The target was a PorT family protein from Xanthomarina gelatinilytica, and the site was a largely hydrophobic face formed mainly by β-strands.

Target sequence: MKKQFILFVFIFTCSLSQAQDLSYGVVFGGNYLHPQVKNSSGSISSQNPDRPNIHLGGFISYQFSEKLGVKLNTQYNRIYQNYLYTYSSYTTSNNINALEIIPQVKLNFHPKFYFLSGPRFSFVISVDRDGEDIKDFYKSYLIGAQLGFGFNPSKYFAIEFIGDYGFSDISEAEPIEIKTFGGYLNFAINLESIINK

Starting binder, an 85-residue minibinder: SDEFEKLKEEFMKLLEEFKKNPENLKLLIEMFKTLIKMLEVADEEEENGNGDDSEELYFELFMLFMQYLMSLMSHIAAVASKAAQ

This is the structural model for those sequences.
Amino acid sequence: MKKQFILFVFIFTCSLSQAQDLSYGVVFGGNYLHPQVKNSSGSISSQNPDRPNIHLGGFISYQFSEKLGVKLNTQYNRIYQNYLYTYSSYTTSNNINALEIIPQVKLNFHPKFYFLSGPRFSFVISVDRDGEDIKDFYKSYLIGAQLGFGFNPSKYFAIEFIGDYGFSDISEAEPIEIKTFGGYLNFAINLESIINK
Amino acid sequence: SDEFEKLKEEFMKLLEEFKKNPENLKLLIEMFKTLIKMLEVADEEEENGNGDDSEELYFELFMLFMQYLMSLMSHIAAVASKAAQ
Repeated sequence: MKKQFILFVFIFTCSLSQAQDLSYGVVFGGNYLHPQVKNSSGSISSQNPDRPNIHLGGFISYQFSEKLGVKLNTQYNRIYQNYLYTYSSYTTSNNINALEIIPQVKLNFHPKFYFLSGPRFSFVISVDRDGEDIKDFYKSYLIGAQLGFGFNPSKYFAIEFIGDYGFSDISEAEPIEIKTFGGYLNFAINLESIINK
Repeated sequence: SDEFEKLKEEFMKLLEEFKKNPENLKLLIEMFKTLIKMLEVADEEEENGNGDDSEELYFELFMLFMQYLMSLMSHIAAVASKAAQ
């Protein structure tokens, strides 16, 4: 047993008990990550999705000052993509399950409004097309960037609207390149505020 | 309030001009300044005891911030597209 590890856990735990500006809770909502197909020679094109993507997870945030803080979201995202394979006139619905880790700078420029910006790291867990595993056609690790605004109607709830651009080509299949852009609508429940009222 | 609605009309006018020229950063800056002025008006109405009405103003402001974000993303896309030429 490592005494240094036990001491670290104790010091970390004590630090958290003194962190009065710490918040945590649940985040959920809908998003769109519109695929932009490039270099397909017209063999594949993206179609409008039938439904928004759905995300659910948790957040932790900490304020360094009244105005400046950080927020970390860890969330599951169910992503729906539709493609048309032009030469065979075949349409597919590709369903992606991903874990997203989203560290953000949080700027509280008003008591009720804040700005968010940061990278988005996505880890593709599985991809299915009508029950078939097609994960091998997708990269396992995807990187994007986000910026947006949040609104606190109360200390218990937040609403966030966030723009997202994916830098990574999500496709493993050459010569096809697929990058994404879109947005997230987040609803957050501040569990810290509810518990410690 | 009459001041809040006047500022909202100014924002919408700037937005229409921005749609014609999404590369114009000055318009985007003026749109943000207008939103901040509207926040100040909403704060004044909350302080003056018009609390229920001020909540509606803050929700409306969030909707305008959403429109502003879409404009900001459009600006970034327009600048990036021109730089790639």

The site included target Phe109, His110, Lys112 and Phe113, and the stretches Leu147 to Phe151 and Ile159 to Tyr165, which faced the binder's second and third helices. In the text, residues numbered above 100 are the target's and the rest the binder's. All structures and binding changes were computed, not measured in the laboratory. Each step mutated the template, the best design up to that point.

## Step 1: positions 61 and 62

Leu61 to Val with Phe62 to Leu gave a binder predicted to be tighter than the starting design. Val61 rested against Phe113, which the leucine had only grazed. Leu62 kept Phe113, Phe151 and Ile159, exchanging Gly150 and Glu160 for Phe161. Elsewhere, Glu46 formed a salt bridge with Lys112 and Met63 reached Phe161. The smaller side chains may have seated the helix better, though neither was tested alone. This variant became the template.

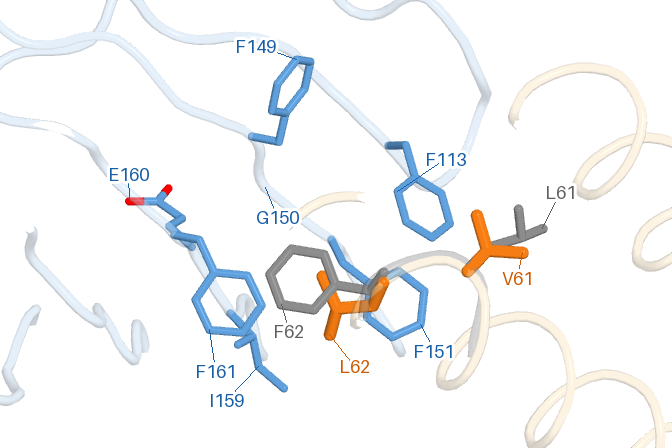
Phe62 to Leu and Leu61 to Val near target Phe113, Phe151 and Phe161, with old side chains gray, new ones orange and target residues blue. The close-ups each come from a single predicted structure, whose polar contacts are dashed; a bond that most other predictions lack is treated as absent in the text.

## Step 2: positions 43 and 69

Between the template and the variant carrying Asp43 to Gln and Leu69 to Phe, the template was by far the better predicted binder. Gln43 retained the hydrogen bond to His110 but no longer packed against it. Phe69 lost Phe161 and Ile162, while Leu62 lost Ile159 and Phe161. The ring may have been too bulky to lie close to the strands.

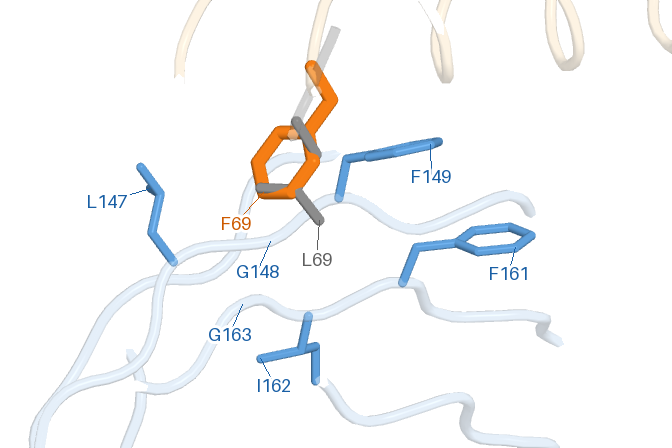
Leu69 to Phe beside target Leu147, Phe149 and Phe161.

## Step 3: positions 59, 68 and 69

When Phe59 to Glu, Tyr68 to Met and Leu69 to Phe were introduced, the target was predicted to find a much looser partner. Glu59 and Met68 gave up the contacts their aromatic predecessors had made with Phe151 and Phe149, respectively, and the Glu46 salt bridge disappeared. Phe69 kept all the leucine's partners this time, so the lost aromatic packing may have mattered too.

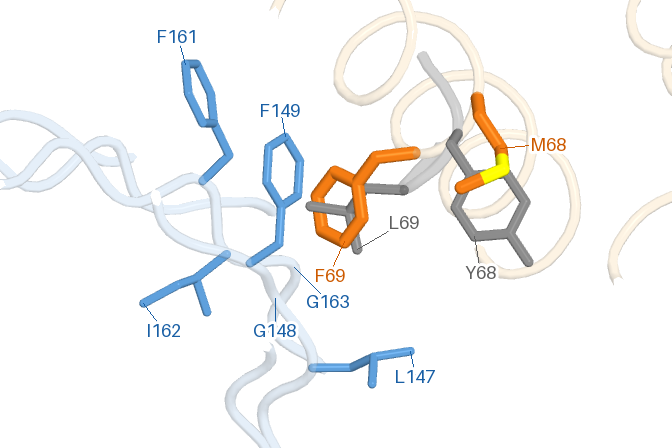
Leu69 to Phe and Tyr68 to Met near target Leu147, Phe149 and Phe161.

## Step 4: positions 46 and 58

Glu46 to Asp with Tyr58 to Arg severely impaired predicted binding. No reliable pose emerged, so only the old contacts offered clues. Tyr58 had lain against His110, Lys112, Phe113 and Phe151. Arginine would replace that ring with a positive charge beside Lys112, which the shorter Asp46 might struggle to reach.

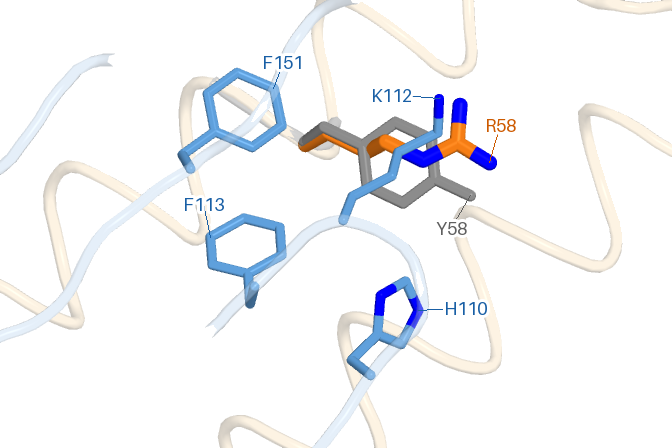
Tyr58 to Arg, overlaid on the earlier pose, with target His110, Lys112, Phe113 and Phe151.

## Step 5: positions 43 and 58

The variant with Asp43 to Leu and Tyr58 to His was expected to bind far less strongly. Its placement was also uncertain. Leucine could not supply the side-chain hydrogen bond to His110, and histidine's smaller, more polar ring probably suited Phe113 and Phe151 less well.

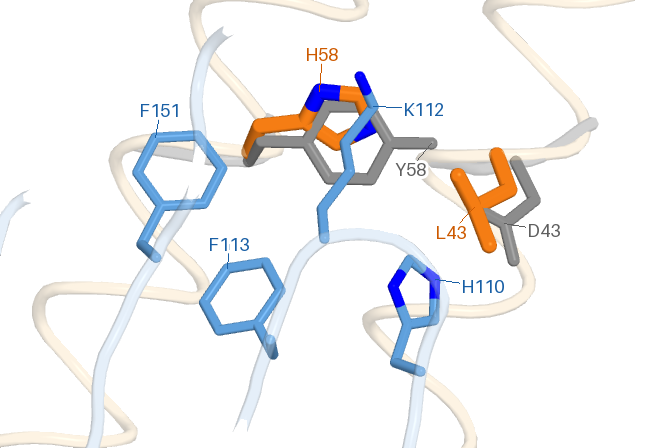
Tyr58 to His and Asp43 to Leu, overlaid on the earlier pose, near target His110 and Phe113.

## Step 6: positions 39 and 58

Modelling suggested that Leu39 to His with Tyr58 to Lys greatly loosened binding. No dependable complex was obtained. Both original residues had packed against His110 and Phe113, so polar replacements plausibly stripped this patch of its hydrophobic cover.

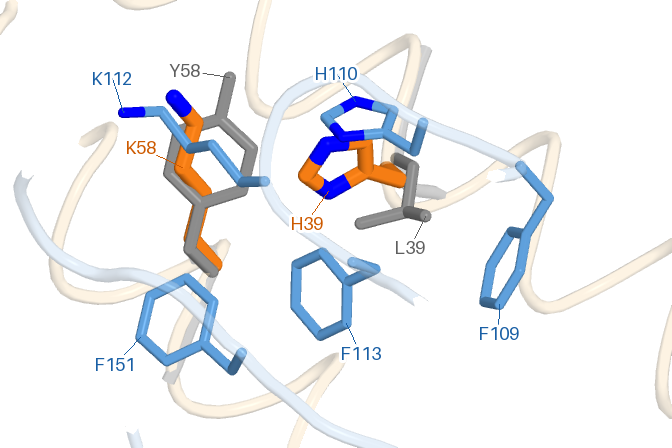
Tyr58 to Lys and Leu39 to His, overlaid on the earlier pose, near target His110, Lys112 and Phe113.

## Step 7: positions 66 and 69

Met66 to Ile with Leu69 to Ile produced a far looser predicted binder. The pose was unresolved. Met66 had touched Phe161, and Leu69 had bridged Leu147 to Phe149 with Phe161 and Ile162. Hydrophobicity was conserved, which pointed tentatively to side-chain shape.

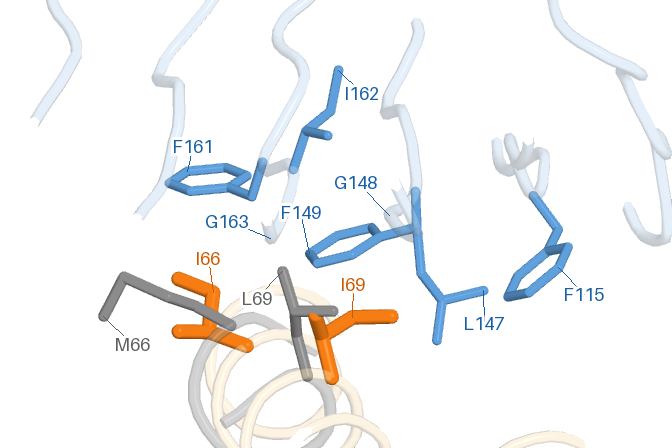
Leu69 to Ile and Met66 to Ile near target Leu147, Phe149 and Phe161.

## Step 8: positions 62, 65 and 69

Set against the template, the variant with Leu62 to Phe, Phe65 to Leu and Leu69 to Thr was the better predicted binder. The restored Phe62 left Phe113 but regained Gly150 and Glu160 while holding Phe151, Ile159 and Phe161. Leu65 kept Phe113 and Phe149 but not Phe109, and Thr69 touched only Leu147 and Phe161. Phe32 and Leu72 now reached Phe149, and Met73 reached Leu147. Less bulk at 65 and 69 may have let these neighbours approach, although no mutation could be credited individually. All three were carried into the new template.

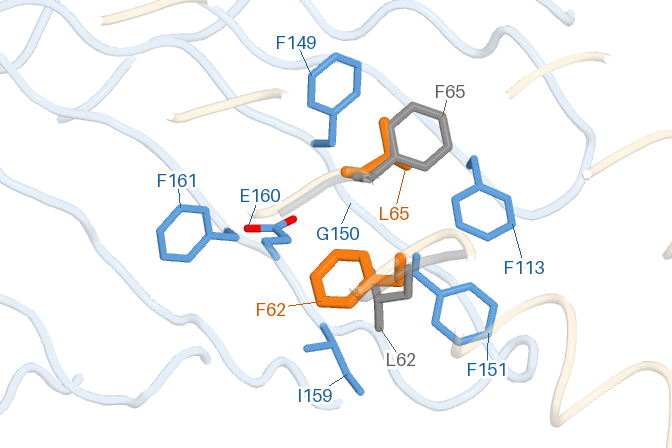
Leu62 to Phe and Phe65 to Leu near target Phe113, Phe149, Phe151 and Phe161.

## Step 9: positions 46 and 73

With Glu46 to Leu and Met73 to Tyr, the binder became a much weaker partner in the model. The pose shifted, and neither new residue made a stable contact. Glu46 had by now only brushed Lys112, whereas Met73 had lain across Leu147, Gly163, Asp164 and Tyr165, making a poor fit of the rigid tyrosine the likelier cause.

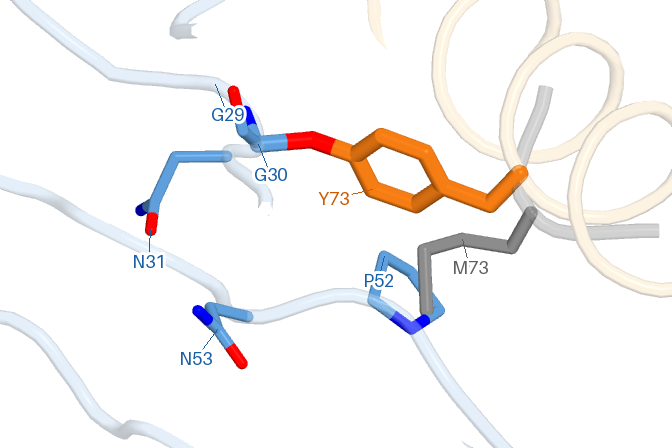
Met73 to Tyr, with the old binder overlaid on the new pose, near target Gly29, Gly30, Asn31, Pro52 and Asn53.

## Step 10: positions 36 and 58

Ile36 to Val with Tyr58 to Phe left predicted binding about the same, and the template was retained. Val36 fell short of Phe109, while Phe59 gained packing on Phe151. Phe58 preserved every partner of the tyrosine, suggesting that the six-membered ring mattered more than its hydroxyl.

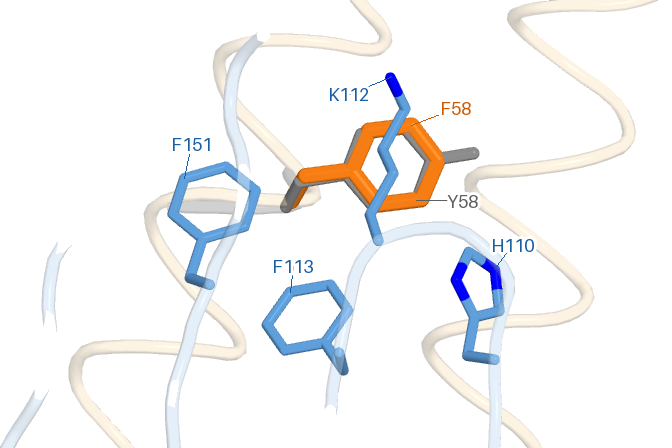
Tyr58 to Phe among target His110, Lys112, Phe113 and Phe151.

## Step 11: positions 28 and 66

The variant combining Leu28 to Ala and Met66 to Ile was computed to bind less strongly. Position 28 had no lasting target contact in either form, and Ile66 still met Phe161. Leu72 lost Phe149, while Met73 and Ala77 gained Phe181. These contacts did not clearly explain the decline.

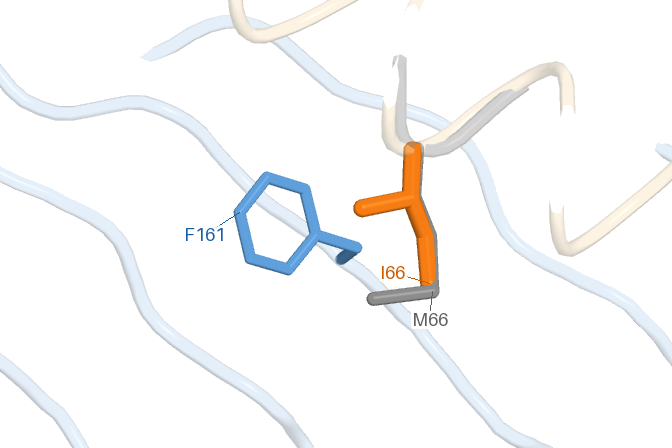
Met66 to Ile beside target Phe161.

## Step 12: positions 61 and 70

Modelling indicated that Val61 to Gln with Met70 to Phe loosened binding markedly. No trustworthy pose was found. Glutamine would put a polar amide where valine had met Phe113, and a rigid ring might crowd Phe161 where flexible methionine had fitted.

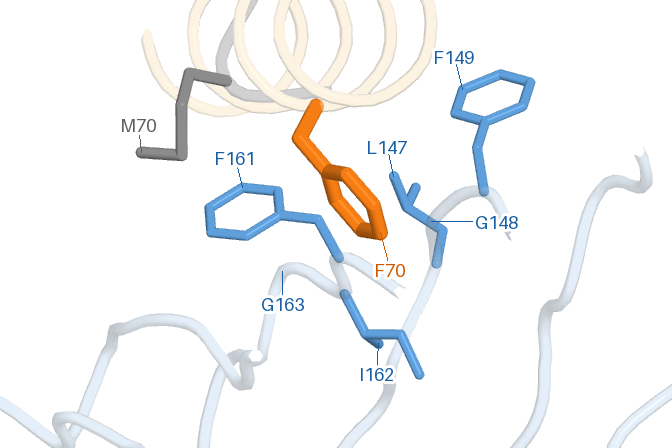
Met70 to Phe, overlaid on the earlier pose, near target Leu147, Phe149 and Phe161.

## Step 13: positions 36, 59 and 73

Ile36 to Tyr, Phe59 to Tyr and Met73 to Ile yielded a binder predicted to be about as tight as the template, which stayed in place. Tyr36 maintained contact with Phe109, and Tyr59 settled against Phe151, which Phe59 had only skimmed. Ile73 kept Leu147 and Gly163 but lost Asp164 and Tyr165. Gains and losses may have cancelled.

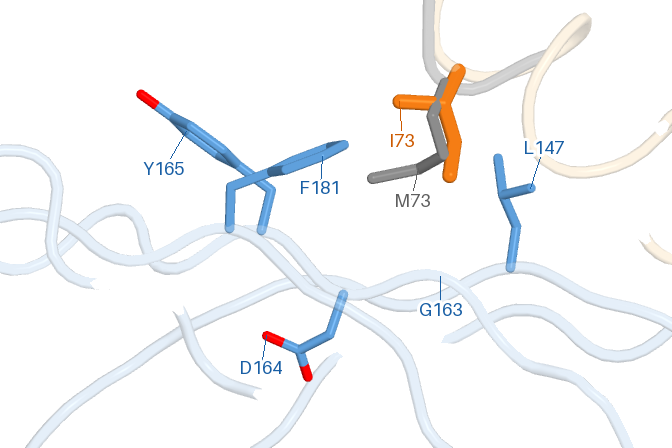
Met73 to Ile near target Leu147, Gly163, Asp164 and Tyr165.

## Step 14: positions 61, 66 and 77

Between the template and the variant with Val61 to Ala, Met66 to Ile and Ala77 to Glu, the prediction favoured neither, so the template stood. Ala61 scarcely reached Phe113, Met73 lost Leu147, and position 77 remained clear of the target. Ile66 again held Phe161, so this mutation was not necessarily harmful, despite steps 7 and 11.

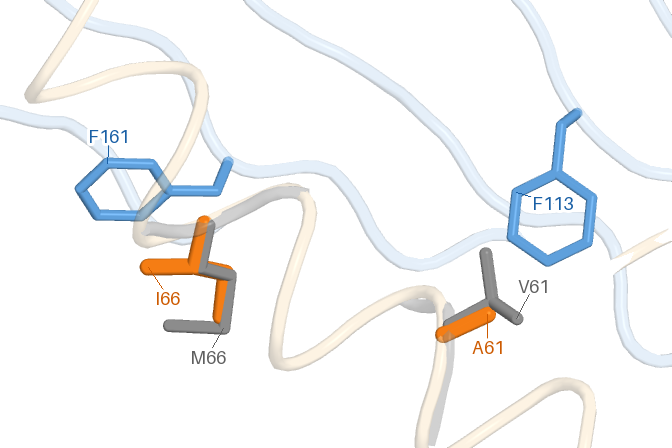
Met66 to Ile and Val61 to Ala with target Phe113 and Phe161.

## Step 15: positions 59 and 72

Once Phe59 to Arg and Leu72 to Tyr were engineered in, the modelled partnership was looser. Position 59 remained marginal to Phe151, but Tyr72 lost the leucine's packing on Leu147 and Phe149. Phe32, Ile36 and Met73 also lost contacts, while Ala77 and Ala80 gained Phe181 and Tyr165, respectively. The larger ring may have tilted the binder.

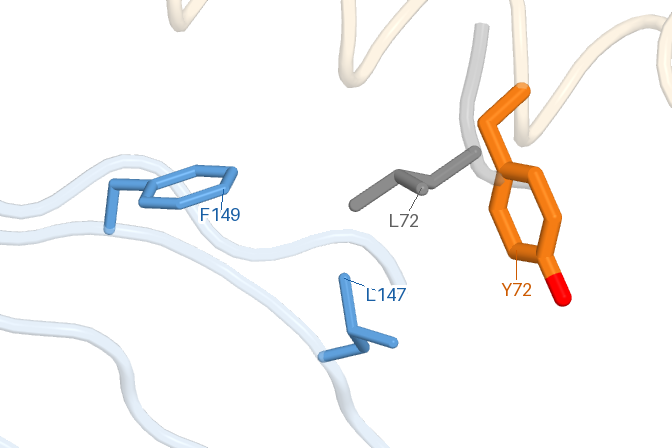
Leu72 to Tyr beside target Leu147 and Phe149.

## Step 16: positions 43, 58 and 69

Asp43 to Tyr, Tyr58 to Val and Thr69 to Ile together sharply weakened predicted binding. The binder could not be placed with confidence. The mutations removed the carboxylate that had bonded to His110 and the ring that had covered Phe113 and Phe151, and added bulk by Leu147 and Phe161. Any of these could have contributed.

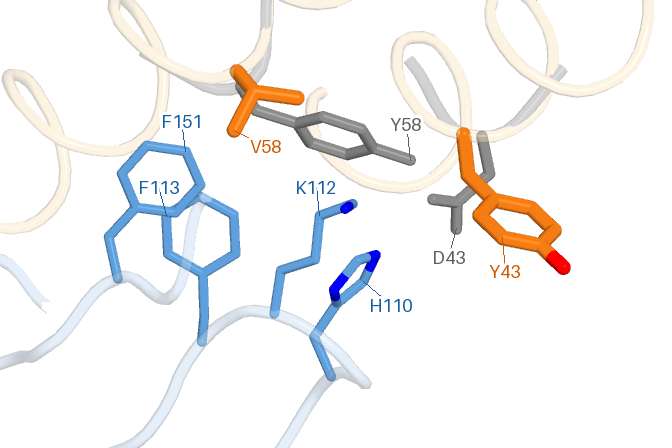
Tyr58 to Val and Asp43 to Tyr, overlaid on the earlier pose, near target His110, Phe113 and Phe151.

## The final design

The best design came from step 8. It differed from the start by Leu61 to Val, Phe65 to Leu and Leu69 to Thr, and was predicted to bind far better, with a confidently modelled interface.

Final sequence: SDEFEKLKEEFMKLLEEFKKNPENLKLLIEMFKTLIKMLEVADEEEENGNGDDSEELYFEVFMLLMQYTMSLMSHIAAVASKAAQ

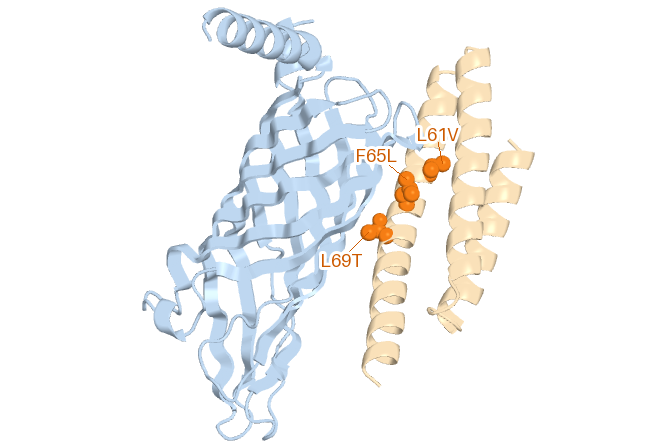
The whole final complex, with the target pale blue, the binder pale orange and side chains differing from the start as orange spheres.

The predictions favoured a hydrophobic third helix with aromatic rings in selected places. Position 58 suited Tyr or Phe against His110, Lys112, Phe113 and Phe151, and position 62 accommodated Phe or Leu by Phe151, Ile159 and Phe161. Between and beyond these, the preferred combination was compact: Val61, Leu65 and Thr69. Tyr68 and Leu72 covered Phe149, Met66 and Met70 met Phe161, and Met73 lay over Leu147 and Gly163. On the second helix, Phe32, Ile36 and Leu39 supplied nonpolar packing around Phe109, and Asp43 hydrogen-bonded to His110.

Because mutations were always combined, the warnings remained inferences. The predictions disfavoured designs with Arg, Lys, His or Val at 58, Phe or Ile at 69, aromatic rings at 70, 72 or 73, polar residues at 39 or 61, or any of the tested replacements for Asp43.